A tyrosine on a helix stands out at this site on the Burkholderia inclusion body protein, where hydrophobic strand residues and several acidic side chains make up much of the remaining surface. The binder is a 93-residue helical minibinder. All structures and outcomes here are computed predictions, with no experiment behind them.

Target sequence: MSNTINVLVAVNTTGALEANDGQIANKGVGDFVYMADDSDTTYPAAQNYKTEGTDELLTYCQDGDTIIWRVYSISQEPSVSITGITGDVNTTFTNFQPHQITGHDGQWWTAVIHGTGTNVQYSVELKIGETNVSFDPHITAVYSDYAKR

Starting binder: MKDRKLVALYKLVVRLAAAENEEGELRAAFVLSVLSRLRKIIRDSNDDDDRRRAYRELIRDVKRSGERNGFSSEFVRSLLSLFREYFEEEERD

Co-folded model of the target and the binder:
């Protein structure tokens, strides 16, 4: 039995435009990304509060858990969606296969975590309006509880 | 632990979005929009009087918008309480 960890990616898309004279730029986009998750509701050992509100969220989970990423634009325009989830997660975790949840215009993505790793960096690839950008949060995945194995 | 009230607001958004229905998504977007405005007031205001005035104007707008969106009185009241706690936490800094 696995748990589901819900991850919020909130993006101030208007702020990102204003910072660069109406052009979205990859450099510095993380200043407009705010992340949070509910892992500390599921796991007392989670320390996600230390990185919440930033683009460098460390999500704590267990081997076998499902992660759901949900991206939202704080402003009405420009829109935002996830176009990929890549990085060290591809080598650290077995069979890492992130994919869109159908029917949400690329805003909701999911993957099952197979394996363990500490502070594993990954990249969330976004499309903001017509521009592709990315930022790099982290996952820690530990062994499942003995009672569940 | 610093920023506990901000984290509580983000966690509310996580829970509302995780309900996976139209009402939850509308409420999540509402909280994020108000939070964005509140954080801008806190960041950009260097004068206590101007910051408090902008905060009071925001609170009035939230009440009006909550009624227009048909959100329950309980939801709006709870949300305003969380925003007040966050605003007060930031003022002590």
């Amino acid at each position: 039995m696995s748990n589901t960890i819900n991850v919020l990616v909130a993006v101030n898309t208007t702020g990102a435009l204003e910072a660069n004279d109406g052009q979205i730029a990859n450099k510095g986009v993380g200043d407009f990304v705010y992340m949070a998750d509910d892992s500390d509701t599921t796991y007392p050992a989670a320390q996600n509060y230390k990185t919440e509100g930033t683009d460098e969220l460390l999500t704590y989970c267990q081997d076998g858990d499902t992660i759901i990423w949900r991206v939202y634009s704080i402003s009405q325009e420009p829109s935002v969606s996830i176009t990929g989830i890549t990085g060290d997660v591809n080598t650290t975790f077995t069979n890492f296969q992130p994919h869109q949840i159908t029917g949400h215009d690329g805003q909701w993505w999911t993957a099952v975590i197979h394996g363990t790793g500490t502070n594993v960096q990954y990249s969330v690839e976004l499309k903001i309006g017509e521009t592709n950008v990315s930022f790099d949060p982290h996952i820690t995945a530990v062994y499942s509880d003995y009672a569940k194995r | 632990m610093k920023d506990r009230k901000l984290v509580a607001l983000y966690k509310l958004v996580v829970r509302l979005a995780a309900a996976e229905n139209e009402e939850g998504e509308l409420r999540a977007a509402f909280v994020l929009s108000v939070l964005s405005r509140l954080r801008k007031i806190i960041r950009d205001s260097n004068d206590d009087d101007d910051r408090r005035r902008a905060y009071r104007e925001l609170i009035r707008d939230v009440k009006r918008s909550g009624e227009r969106n048909g959100f329950s009185s309980e939801f709006v009241r709870s949300l305003l309480s969380l925003f007040r706690e966050y605003f007060e936490e930031e003022e002590r800094d």

At the start, binder helix 1 lies against target Leu8, Ala36 and the acidic Asp40 and Glu52, while helix 2 touches target Leu8, Ala10 and Trp108. The binder's first residue meets that tyrosine, Tyr49. Each variant is made from and compared with the template, the best design so far. Swaps always refer to the binder.

Problem: What do Y10M and K11R, both in helix 1, do together?

Solution: Predicted binding is about the same, and the template stays. Binder Met10 keeps the tyrosine's contact with target Ala36 and trades Gly53 for Leu8, Tyr34 and Met35 as the pose shifts. Binder Arg11 retains the salt bridges to target Asp40 and Glu52 but loses the hydrogen bond to the Asp37 backbone. Gains and losses may cancel.

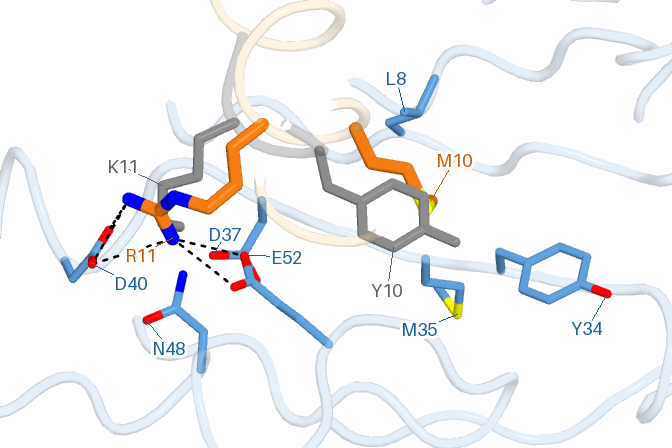
Y10M and K11R, with old side chains in gray, new ones in orange, and target residues including Tyr34, Asp40 and Glu52 in blue. Throughout, dashed lines are the polar contacts of just the one model drawn; the text counts only contacts that most of the models share.

Problem: How does S33V in helix 2 fare?

Solution: It outperforms the template in silico by a wide margin and replaces it. The serine only grazes target Ile74, whereas valine nestles against Ala10, Tyr34 and Ile74. A branched, nonpolar side chain probably suits this hydrophobic patch better than a small hydroxyl group does.

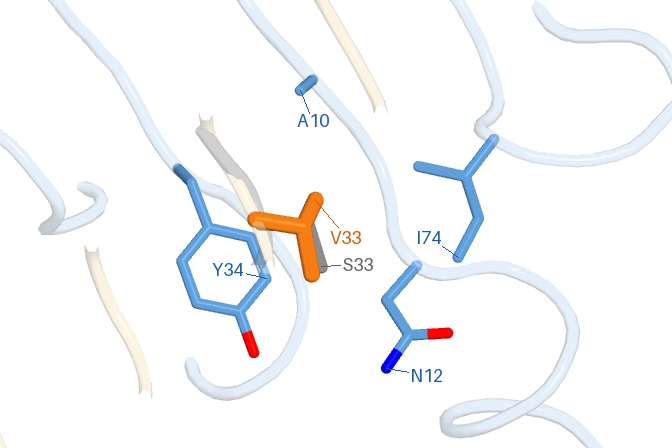
S33V among target Ala10, Asn12, Tyr34 and Ile74.

Problem: What follows from V7I and Y10A in helix 1?

Solution: This variant is a poorer predicted binder and is dropped. Binder Ile7 touches target Tyr49 just as valine does. Binder Ala10, however, gives up the tyrosine's contacts with target Glu52 and Gly53 and scarcely reaches Ala36. Losing the large ring is the likelier cause, though neither swap is tested alone.

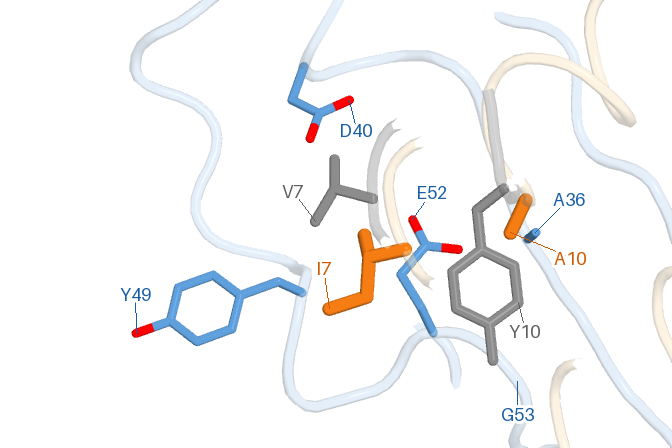
V7I and Y10A near target Ala36, Tyr49, Glu52 and Gly53.

Problem: What happens with K2R in helix 1 and F30K in helix 2?

Solution: The pair underperforms in silico, so the template stands. Position 2 has no lasting target contact either way. Binder Lys30 meets target Ile74 more fully than phenylalanine does, but binder Arg37 leaves target Tyr34, and binder Asn69 loses its hydrogen bond to the target's Ile74 backbone. A charge beside the hydrophobic patch may unsettle its neighbours.

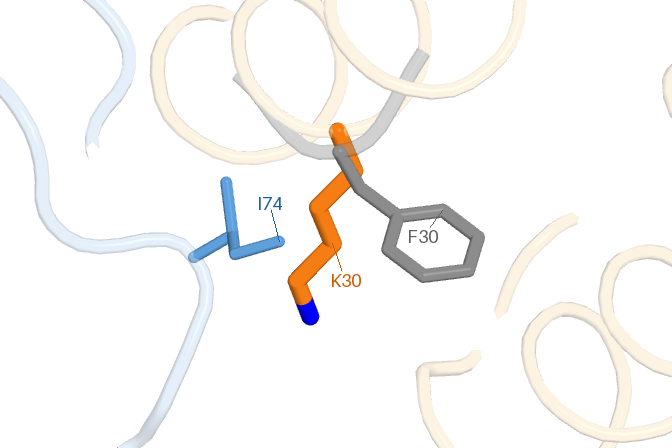
F30K beside target Ile74.

Problem: What does K11R do on its own?

Solution: The variant ties with the template in silico and is not kept. Like lysine, arginine forms salt bridges with target Asp40 and Glu52 and a hydrogen bond to the Asp37 backbone; it also touches Asp38. Either positive side chain seems to satisfy this acidic cluster.

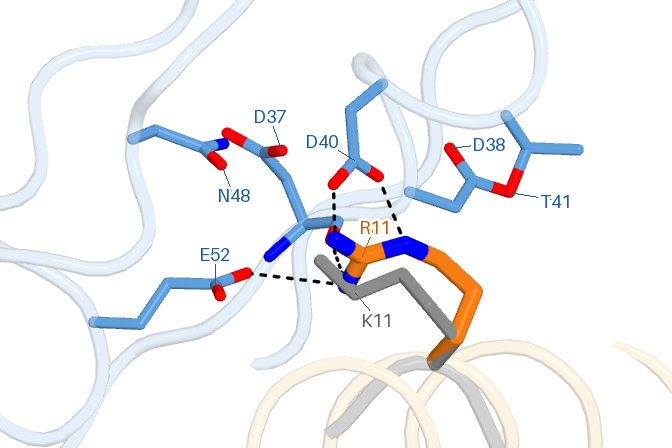
K11R with target Asp37, Asp38, Asp40 and Glu52.

Problem: How do K11M in helix 1 and R37L in helix 2 change things?

Solution: They make a far poorer predicted binder and are discarded. In the template, binder Lys11 engages the acidic cluster and binder Arg37 rests on target Tyr34. The variant cannot be placed reliably on the target, so its contacts are unknown. Removing the charge at position 11 is a plausible cause, but R37L may contribute.

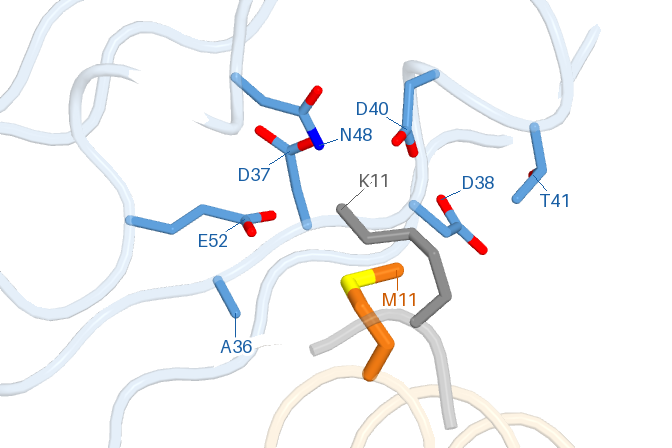
K11M with target Asp37, Asp40 and Glu52.

Problem: What comes of K2E in helix 1 with R68E in helix 3?

Solution: The variant underperforms in silico and is set aside. Binder Arg68 only brushes target Thr14, and Lys2 and the two new glutamates hold no steady contact, so contacts explain little. Reversing two positive charges may be unfavorable near an acidic target.

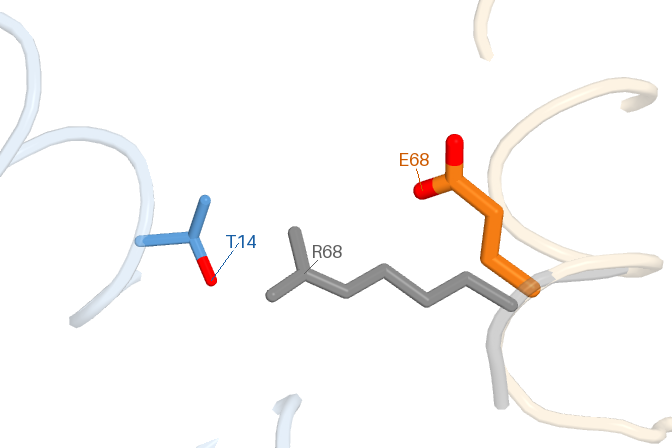
R68E with target Thr14.

Problem: What is the effect of R39Y in helix 2?

Solution: A poorer predicted binder results, and arginine stays. Binder Arg39 donates hydrogen bonds to the backbone of target Tyr49 and Glu52, while tyrosine finds no stable partner. A stiff ring with one hydroxyl apparently cannot replace arginine's flexible reach and multiple donors.

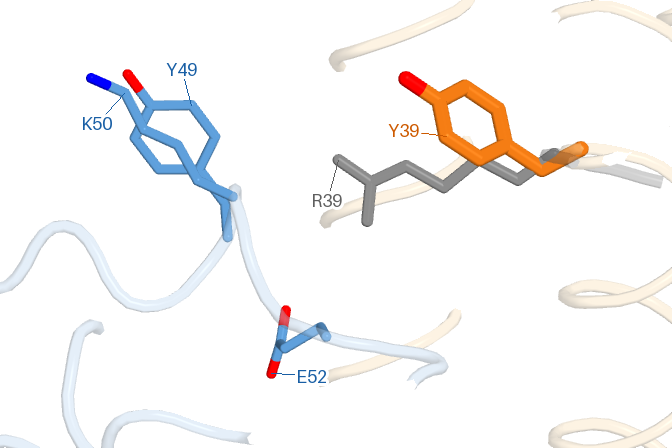
R39Y with target Tyr49, Lys50 and Glu52.

Problem: Where do V7K in helix 1 and L26R in helix 2 lead?

Solution: This is a better predicted binder, and it becomes the template. Binder Lys7 preserves the contact with target Tyr49. Where binder Leu26 hardly reaches target Ser73, the new arginine hydrogen-bonds to the target's Ile74 backbone and lies along Ser75 and Gln76. Binder Asn69 loses its own bond to that backbone, while binder Arg68 gains a salt bridge to target Glu18. The fuller hold on the loop may explain the gain, although the swaps are not separated.

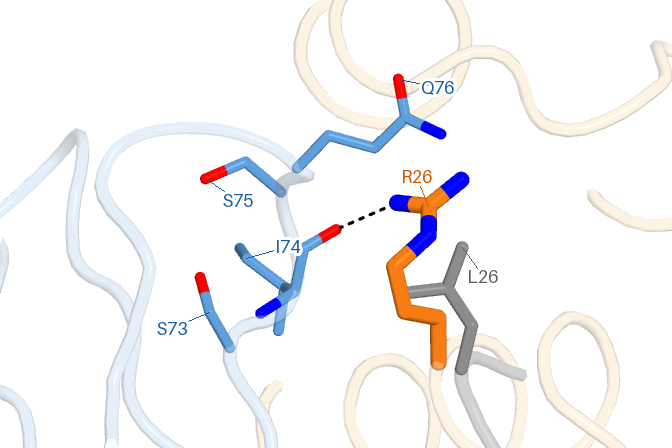
L26R alongside target Ser73, Ile74, Ser75 and Gln76.

Problem: How does D3F in helix 1 compare?

Solution: The prediction hardly moves, so the template is retained. Binder Asp3 both touches and hydrogen-bonds to target Tyr49; phenylalanine keeps only the packing. Nonpolar contact may roughly repay the lost bond.

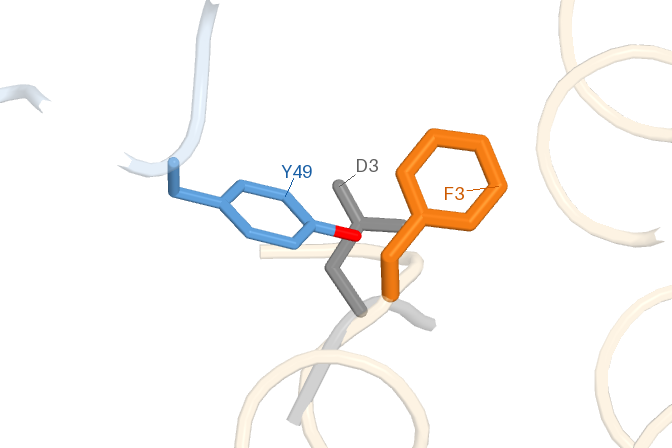
D3F next to target Tyr49.

Problem: What do E25I and A29E do in helix 2?

Solution: They underperform heavily in silico and are left behind. Binder Glu25 hydrogen-bonds to target Tyr72, whereas isoleucine meets target Trp108 instead. Binder Ala29 fits against target Ala10 and Tyr72, and glutamate holds neither. The pose shifts, and helix 1 loses some contacts too. A larger, charged residue may not fit at position 29, though the lost hydrogen bond could also matter.

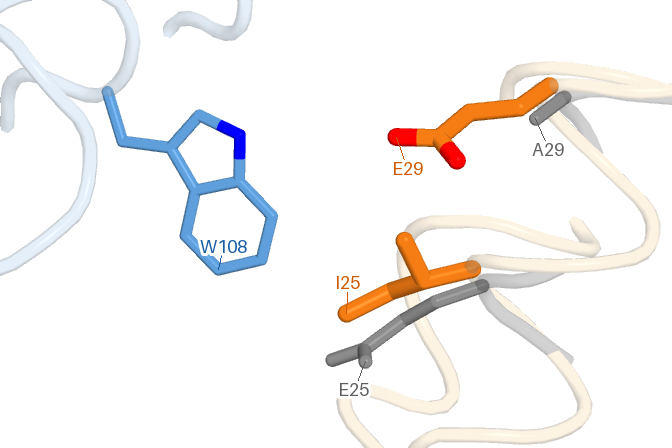
E25I and A29E with target Trp108.

Problem: What about A17G in helix 1 and E20D in the following loop?

Solution: The variant outperforms the template in silico, and both swaps carry forward. Binder Ala17 touches target Leu8; glycine instead makes a backbone hydrogen bond to target Tyr72. Binder Asp20 settles against target Trp108, where glutamate has no steady contact. Binder Ala18 also gains target Arg70, and helix 3 gains contacts with target Thr14. The smaller residues may together allow a closer fit.

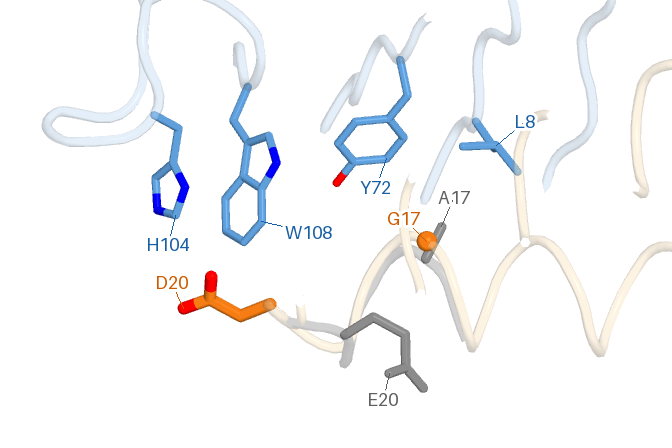
A17G and E20D near target Leu8, Tyr72, His104 and Trp108.

Problem: How does V14I in helix 1 turn out?

Solution: It is an equivalent predicted binder, and valine remains. Isoleucine still covers target Ala36, Asp37 and Asp38 but loses Asn6. The extra carbon seems to add nothing useful.

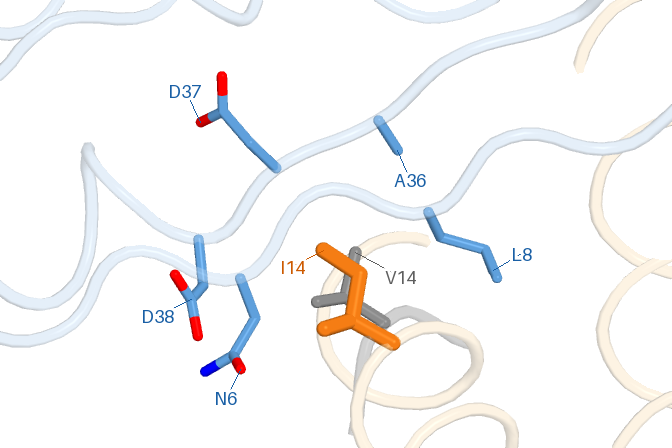
V14I with target Asn6, Ala36, Asp37 and Asp38.

Problem: What results from E25Q in helix 2 and N69H in helix 3?

Solution: The variant runs level with the template in silico and is not adopted. Binder Gln25 rests on target Tyr72 as glutamate does, suggesting that the charge is dispensable. Binder His69 touches target Thr14, Ile74 and Ser75 without asparagine's hydrogen bonds to Thr14 and Ser75, so its broader surface may compensate.

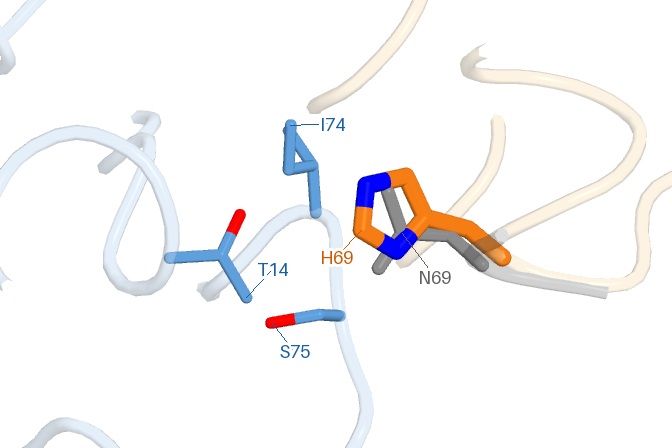
N69H among target Thr14, Ile74 and Ser75.

Problem: How does Y10M in helix 1 fare with R43V in helix 2?

Solution: This is a much poorer predicted binder, and the template holds. Binder Tyr10 contacts target Tyr49, Glu52 and Gly53, and binder Arg43 hydrogen-bonds to the backbone of target Lys50. No trustworthy arrangement emerges for the variant. The earlier tolerance of Y10M casts suspicion on R43V, but that comparison involves a different template and partner swap.

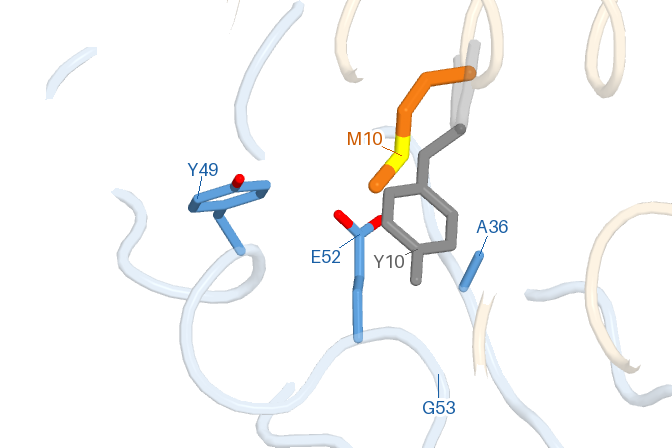
Y10M, overlaid on the template's pose, with target Tyr49, Glu52 and Gly53.

Problem: What happens with A18V in helix 1 and R68Q in helix 3?

Solution: Predicted binding is essentially unchanged, and neither swap is kept. Binder Val18 adds target Asn6 to alanine's contact with Arg70. Binder Gln68 loses the salt bridge to target Glu18 and only skims it and Thr14. Either that bridge matters little or the added packing offsets its loss.

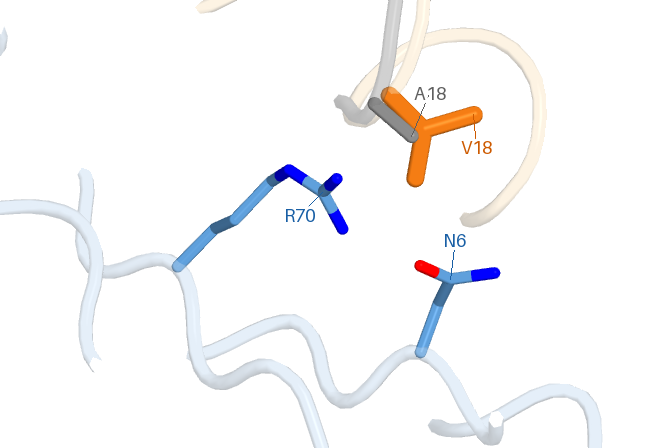
A18V with target Asn6 and Arg70.

The best design overall carries V7K, A17G, E20D, L26R and S33V. It is a far better predicted binder than the start, with a confidently modelled interface.

Final binder: MKDRKLKALYKLVVRLGAADNEEGERRAAFVLVVLSRLRKIIRDSNDDDDRRRAYRELIRDVKRSGERNGFSSEFVRSLLSLFREYFEEEERD

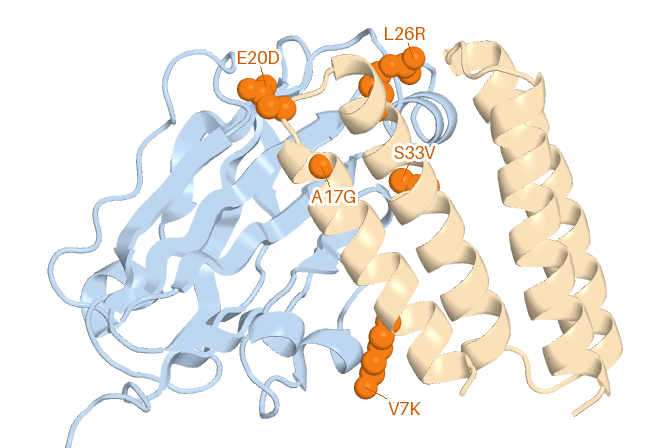
The final complex, with the target pale blue, the binder pale orange and the side chains that differ from the start as orange spheres.

The predictions favor a binder that covers the target's strands with compact nonpolar side chains. Binder Val33, beside target Tyr34, has the clearest support, and binder Val13, Val14, Ala29 and Leu32 extend that surface. They also favor lysine or arginine at binder position 11, facing target Asp40 and Glu52, and a large side chain at position 10.

Around this core, the models favor binder arginines that reach the target's backbone: Arg39 on direct evidence, and Arg26 and Arg43 on evidence from paired swaps. Binder Gly17 and Asp20 are favored together near target Tyr72 and Trp108, while positions 3, 14, 18 and 69 tolerate the alternatives tried. The changes to avoid, mostly inferred from pairs, are removing the charge at 11, shrinking 10 to alanine, replacing the arginines at 39 or 43, placing glutamate at 29 or lysine at 30, and making 2 and 68 both acidic.